Client: An arginine stands out at this site, forming the only salt bridge to the starting nanobody. The target is a bacterial zinc finger DksA/TraR C4-type domain-containing protein.

Its sequence is: MNTDIYKTKLEEEKKLLEEELKTMGKVDKTGDWEATPESEIKAQDVEDEGDMADRAEDYEERSSTLSVLESRLGDVNRALSLIENGQYGICEICKNKIEEVRLEVNPSARTCETCMKKVI

The starting nanobody is: QVQLQESGGGLVQAGGSLRLSCAASGFFQIVSATGWYRQAPGKEREFVAWINGVQNTGYADSVKGRFTISRDNAKNTVYLQMNSLKPEDTAVYYCARLIETGLKLLEYWGQGTQVTVSS

In silico complex, binder last:
Amino acid sequence: MNTDIYKTKLEEEKKLLEEELKTMGKVDKTGDWEATPESEIKAQDVEDEGDMADRAEDYEERSSTLSVLESRLGDVNRALSLIENGQYGICEICKNKIEEVRLEVNPSARTCETCMKKVI
Amino acid sequence: QVQLQESGGGLVQAGGSLRLSCAASGFFQIVSATGWYRQAPGKEREFVAWINGVQNTGYADSVKGRFTISRDNAKNTVYLQMNSLKPEDTAVYYCARLIETGLKLLEYWGQGTQVTVSS
């Protein structure tokens, strides 16, 4: 299997993921959530329960998104390491080759299509 | 949660064109793959086109050369340009964002937009 095409795509995805994580981290690092969530939750900053619910939903959405993006970056880095080790494109579950069409869609895929359906 | 909203459907004459939009809310932006699927009455939902975060694309044979998928990352929106429409393209069109993370598949689907192609 020629892995140069997949390595190039994975490096592009890694760069995009890292940039998106920086953006999400910068929003978190500007301190509204980490520095002020208790002070914003205290009565002086929250005028009704609707405002508190909206803020909690926004925070939960960001945290869930960060978790997914970090997991995606982990999968990309895993795939790059497998390319380097000569083990790329093997399903982690059944040990068969991963379909090339599947790798074209997601170069960081860890399973073949059949095993992905079983994990679901 | 990521939410997807399709728009741009409608009634069009055969040979005409439509542009569907799939706008996503939330922070799942650049790296997720987005696909278009369609379901005609009495048929199973079928794949139409996909685009991933690095601008690679794929199409079902039935739409190659007529449909073009594209992505505007600044607007977090994926488009399906449908040209040379035929009556058999009549269906509800759904966008979906499929995210593989770890050993899980996260699926996010829009509610669908109707495309009707009259002869």
């Amino acid at each position: 299997m020629n892995t140069d095409i997949y390595k190039t795509k994975l490096e592009e995805e890694k760069k995009l993921l890292e940039e998106e994580l920086k953006t999400m981290g910068k929003v978190d690092k500007t301190g509204d959530w980490e520095a002020t969530p208790e002070s914003e939750i205290k009565a002086q900053d929250v005028e009704d329960e609707g405002d508190m619910a909206d803020r909690a939903e926004d925070y939960e959405e960001r945290s869930s998104t960060l978790s997914v993006l970090e997991s995606r970056l982990g999968d990309v880095n895993r795939a790059l390491s497998l390319i380097e080790n000569g083990q790329y494109g093997i399903c982690e579950i059944c040990k068969n080759k991963i379909e090339e069409v599947r790798l074209e869609v997601n170069p960081s895929a860890r399973t073949c299509e059949t095993c992905m359906k079983k994990v679901i | 949660q990521v939410q997807l909203q399709e728009s741009g459907g409608g009634l069009v004459q055969a040979g005409g064109s439509l542009r569907l939009s799939c706008a996503a809310s939330g922070f799942f932006q650049i790296v997720s793959a987005t696909g278009w699927y369609r379901q005609a009455p009495g048929k199973e939902r079928e794949f139409v086109a996909w685009i991933n975060g690095v601008q690679n694309t794929g199409y079902a044979d039935s739409v190659k050369g007529r449909f073009t998928i594209s992505r505007d990352n600044a607007k977090n929106t994926v488009y399906l340009q449908m040209n040379s429409l035929k009556p058999e393209d009549t269906a509800v069109y759904y966008c979906a964002r499929l995210i593989e993370t770890g050993l899980k598949l996260l699926e996010y689907w829009g509610q669908g937009t109707q495309v009707t192609v009259s002869s």

How do the two meet?

Consultant: All structures and binding effects here are computed, and none is measured. Numbering runs sequentially along each chain, without an antibody scheme. That arginine is target R102, paired with binder E100 in CDR3, a loop that also meets the target helix bearing V68, S71, R72 and D75. CDR1 lies against target L16, L17, M24, T65 and V68, while CDR2 reaches target K9, E12, E13 and V105. Each variant is built on, and compared with, the best design so far, the incumbent.

Client: What happens with binder edits F27->D in CDR1 and L103->K in CDR3?

Consultant: The pair is predicted to be deleterious, so the starting design stays. Binder F27 rests against target M24 and T65, and binder L103 against target R110. The variant has no reliable placement. Putting charges at two hydrophobic contacts may be costly, but their effects cannot be separated.

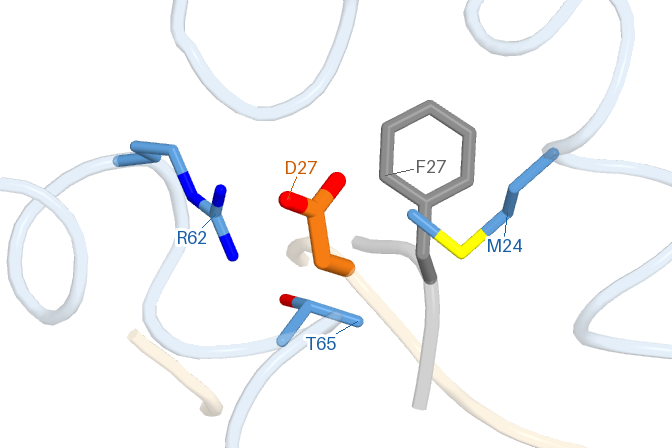
Binder F27->D near target M24, R62 and T65, with the old side chain gray, the new one orange and target residues blue. Each close-up shows one of several predicted models, with close polar atoms joined by dashes; the discussion ignores those that don't recur across predictions.

Client: And I30->R, in CDR1?

Consultant: It is predicted to be neutral and is not kept. Arginine preserves the isoleucine's contact with target L16 and adds a salt bridge to target E20. The cost of taking charged groups out of water may cancel what that pairing offers.

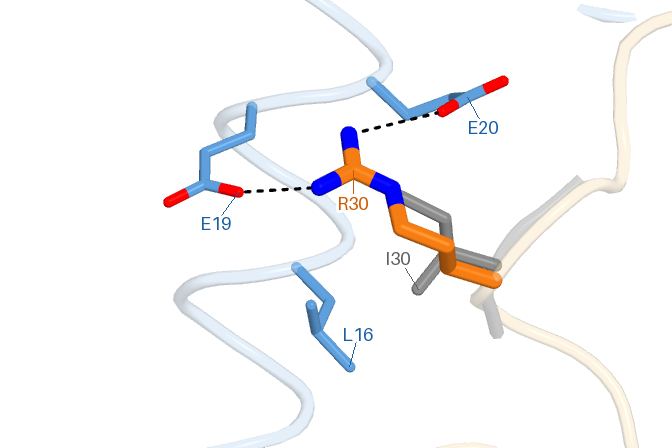
Binder I30->R beside target L16, E19 and E20.

Client: What about T101->P, in CDR3?

Consultant: Predicted affinity increases greatly, and this variant becomes the incumbent. Threonine's hydrogen bond to target S71 gives way to proline lying against target V68. Binder W50 gains contact with target E104, and binder N56 a hydrogen bond to target K9. Meanwhile, binder V31 loses target L17, and binder E100 loses its backbone hydrogen bond to target R72. Proline's nonpolar ring suits a valine neighbour, and its restricted backbone may hold the loop in a favorable shape.

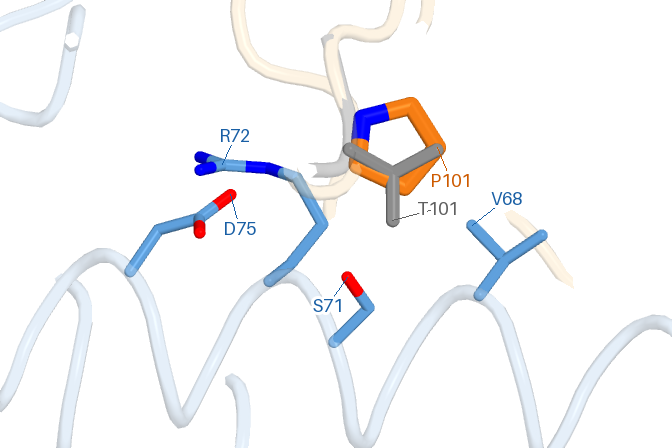
Binder T101->P with target V68, S71, R72 and D75.

Client: How does L103->G fare in the same loop?

Consultant: It brings a large predicted loss and is dropped. Leucine lies along target R110, whereas glycine only grazes target D75, R110 and V119. Arginine has a hydrocarbon stretch that a leucine can cover, so glycine probably gives up useful packing and may also loosen the loop.

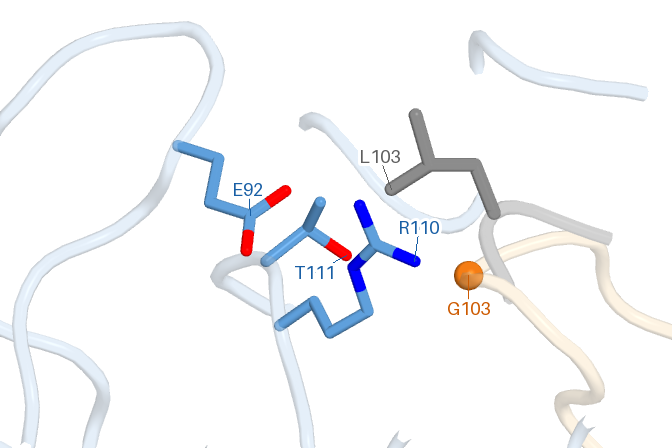
Binder L103->G near target E92, R110 and T111.

Client: Suppose Q29->H in CDR1 comes with E100->K in CDR3?

Consultant: That variant is predicted to bind much more weakly, and the incumbent stands. Binder Q29 only brushes target E20, but binder E100 pairs with target R102, hydrogen-bonds to N106 and touches M116. No dependable pose emerges for the variant. Lysine facing arginine suggests charge repulsion, though the histidine may contribute too.

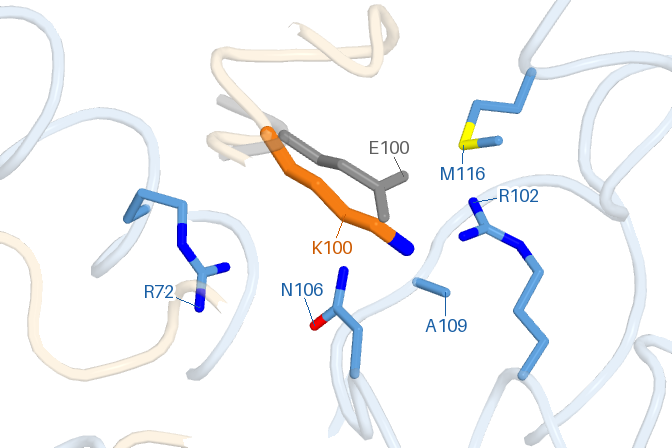
Binder E100->K, overlaid on the earlier design's pose, with target R72, R102, N106 and M116.

Client: Back in CDR1, what does I30->S do?

Consultant: Predicted affinity is essentially unchanged, so isoleucine stays. In the incumbent it touches target L16, L17 and E20. Serine keeps the L16 contact and hydrogen-bonds to E20 through both backbone and side chain. With arginine also neutral, this position seems able to trade packing for polar contacts.

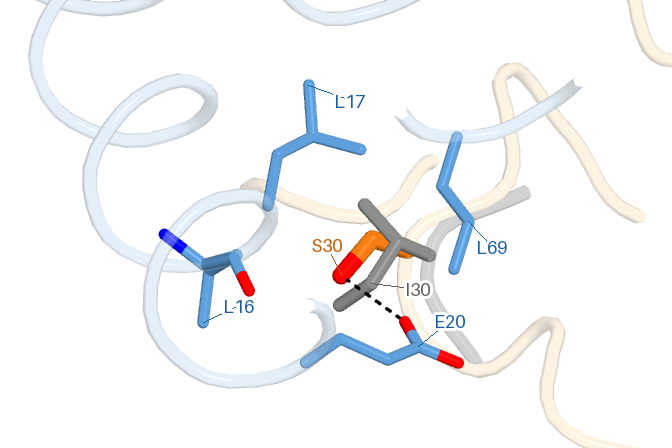
Binder I30->S among target L16, L17, E20 and L69.

Client: And nearby S32->A?

Consultant: This edit is predicted to be neutral and is left behind. Serine has only glancing contact with target R72 and N106, and alanine has no consistent partner, although binder V31 regains target L17. The hydroxyl apparently contributes little.

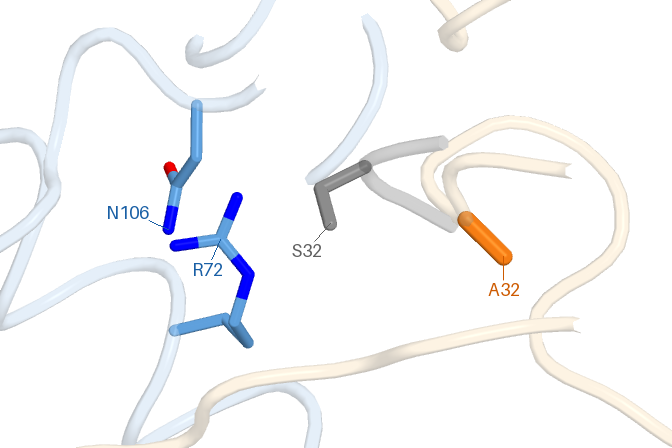
Binder S32->A near target R72 and N106.

Client: What comes of Q29->R in CDR1 together with L103->D in CDR3?

Consultant: The combination underperforms badly in silico, and neither edit is retained. Binder R29 forms a backbone hydrogen bond to target E20, which glutamine only skims, and binder V31 picks up target L17. However, binder D103 loses leucine's contact with target R110 and just reaches V119. An opposite charge does not guarantee a salt bridge. Lost packing would fit the glycine result, but this pair does not isolate it.

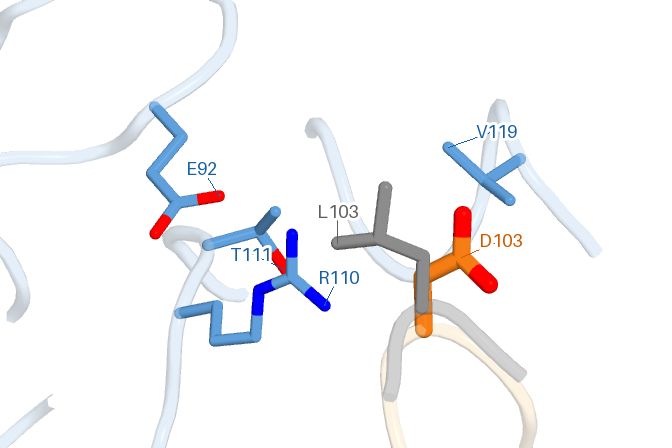
Binder L103->D with target E92, R110, T111 and V119.

Client: What about E100->Y alone, in CDR3?

Consultant: Predicted affinity decreases sharply, so glutamate remains. Its contacts are target R102, N106 and M116, while the tyrosine variant cannot be placed with confidence. Tyrosine can hydrogen-bond, but it is bulky and uncharged. This single edit suggests that the site needs glutamate's charge, its shape or both.

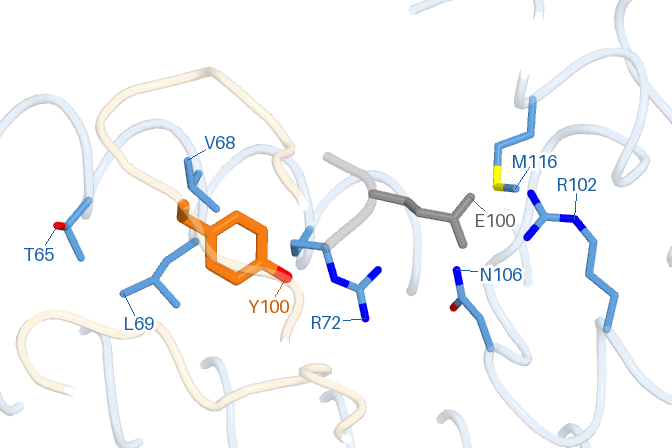
Binder E100->Y, overlaid on the earlier design's pose, with target residues including R72, R102, N106 and M116.

Client: In CDR2, how do W50->Y and N52->Y perform together?

Consultant: They are predicted to be strongly deleterious and are discarded. Binder W50 covers target E104 and V105, and binder N52 hydrogen-bonds to the backbone of both. The variant's pose is uncertain. A smaller ring at 50 might cover less surface, and a large ring at 52 might crowd the target backbone. Either could be responsible.

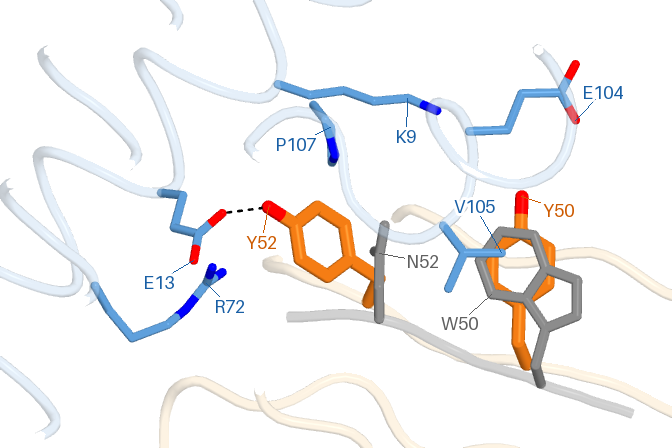
Binder W50->Y and N52->Y with target residues including E104, V105 and P107.

Client: And V54->H in CDR2 with E100->N in CDR3?

Consultant: The result is a large predicted loss, leaving the incumbent in place. Binder V54 nestles against target K9, E12 and E13, and binder E100 pairs with target R102. The new contacts cannot be assigned reliably. Asparagine is polar but shorter and uncharged, so a lost salt bridge would fit the other edits at 100. Histidine's bulk may also matter.

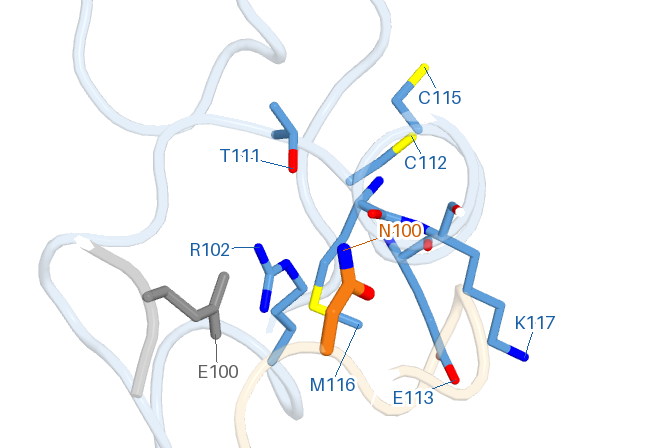
Binder E100->N, overlaid on the earlier design's pose, with target residues including R102, T111 and M116.

Client: What follows from A33->Y in CDR1 plus K104->R in CDR3?

Consultant: This variant is predicted to bind more tightly and becomes the incumbent, carrying both edits alongside P101. Alanine scarcely reaches target V105, whereas tyrosine sits against it. Binder R104 brushes target V68, where lysine has no steady partner, and binder V31 recovers target L17. Covering a valine with an aromatic ring is a plausible benefit, but neither edit can take the credit alone.

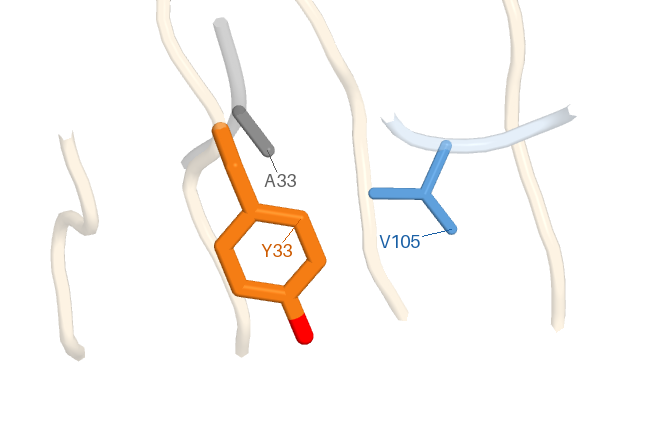
Binder A33->Y beside target V105.

Client: How about I99->L, in CDR3?

Consultant: It underperforms the incumbent by a wide margin in silico and is rejected. Isoleucine presses against target R72, and the leucine variant has no trustworthy pose, so contacts alone do not explain the size of the loss. The two are isomers, and isoleucine's branch close to the backbone may matter for the loop's shape.

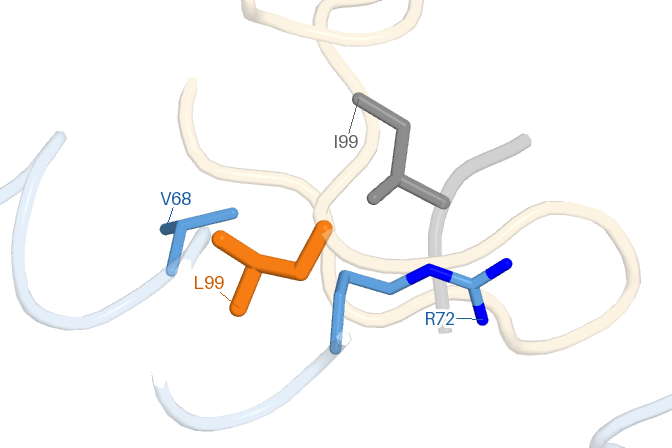
Binder I99->L near target V68 and R72.

Client: And G102->N, further along that loop?

Consultant: Much weaker binding is predicted, so glycine is retained. Its backbone hydrogen-bonds to target S71 and D75, while the variant finds no convincing placement. Glycine allows close approach and unusual backbone angles, and an added side chain may obstruct that fit against the helix.

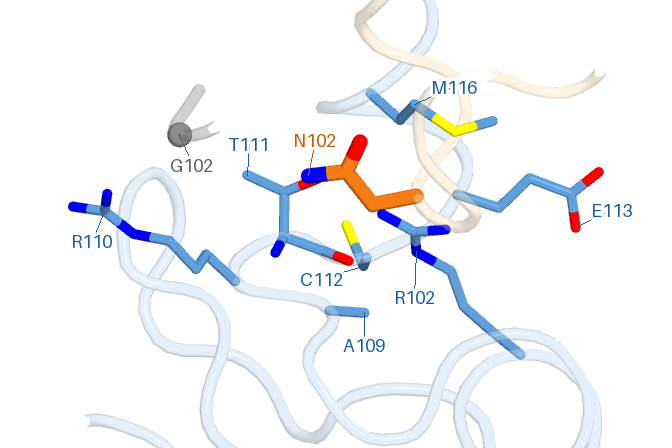
Binder G102->N, overlaid on the earlier design's pose, with target residues including R102, A109, R110 and T111.

Client: What does N56->D do in CDR2?

Consultant: Predicted affinity falls steeply, and the edit is not adopted. Asparagine hydrogen-bonds to target K9 and to the backbone of target E104. The variant's geometry is unresolved. Aspartate could attract the lysine, but it lacks the amide's hydrogen-bond donor and brings negative charge near target glutamates, which may outweigh that attraction.

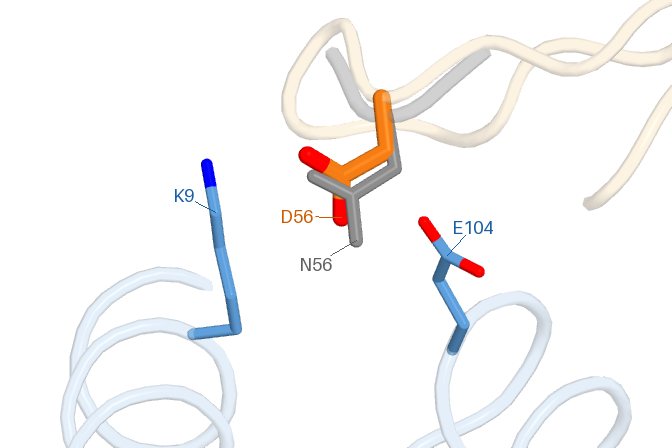
Binder N56->D, overlaid on the earlier design's pose, with target K9 and E104.

Client: How does L103->G in CDR3 behave with binder Y33 and R104 present?

Consultant: It is again predicted to be strongly deleterious, so leucine stays. Packing against target R110 dwindles to faint contacts with D75, R110 and V119, and binder G102 also loses its backbone hydrogen bond to target S71. The leucine may therefore support its neighbour as well as supply its own contact.

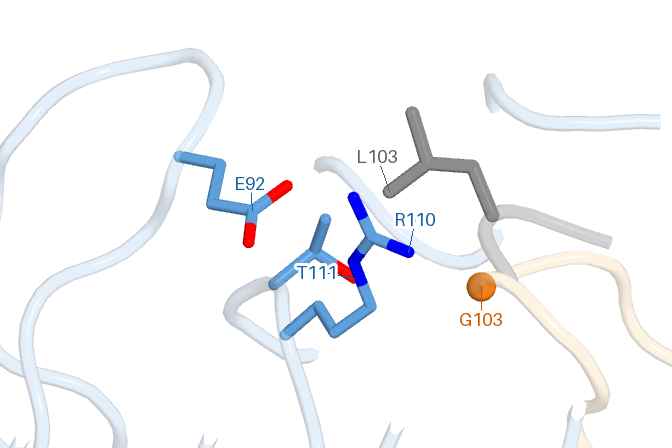
Binder L103->G beside target E92, R110 and T111.

Client: Which design is best overall?

Consultant: The one carrying A33->Y, T101->P and K104->R. It shows a large predicted gain over the start, with moderate confidence in the modelled interface.

Its sequence is: QVQLQESGGGLVQAGGSLRLSCAASGFFQIVSYTGWYRQAPGKEREFVAWINGVQNTGYADSVKGRFTISRDNAKNTVYLQMNSLKPEDTAVYYCARLIEPGLRLLEYWGQGTQVTVSS

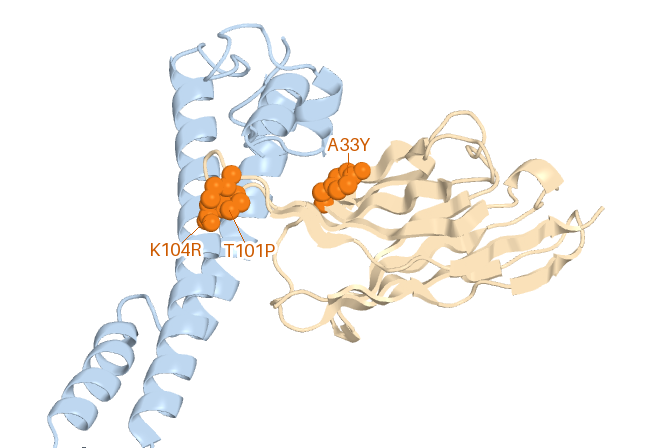
The whole final complex, with the target pale blue, the binder pale orange and side chains that differ from the start as orange spheres.

Client: So what does this target want from a binder?

Consultant: The predictions favor a precisely shaped CDR3. That means branched I99 against target R72, acidic E100 at target R102 and N106, rigid P101 on target V68, tiny G102 offering its backbone to target S71 and D75, and hydrophobic L103 along target R110. In CDR2, they favor the neutral amide of N56 between target K9 and E104.

They also favor aromatic binder Y33 and W50 with small, polar N52 around target V105, and compact binder V54 against target K9, E12 and E13. That evidence, like the case for binder R104, comes only from paired edits. Binder positions 30 and 32 tolerate the replacements tried without a predicted gain.

The predictions argue against removing the binder's negative charge at 100, adding one at 56, enlarging 102, stripping the side chain from 103, or treating leucine as interchangeable with isoleucine at 99.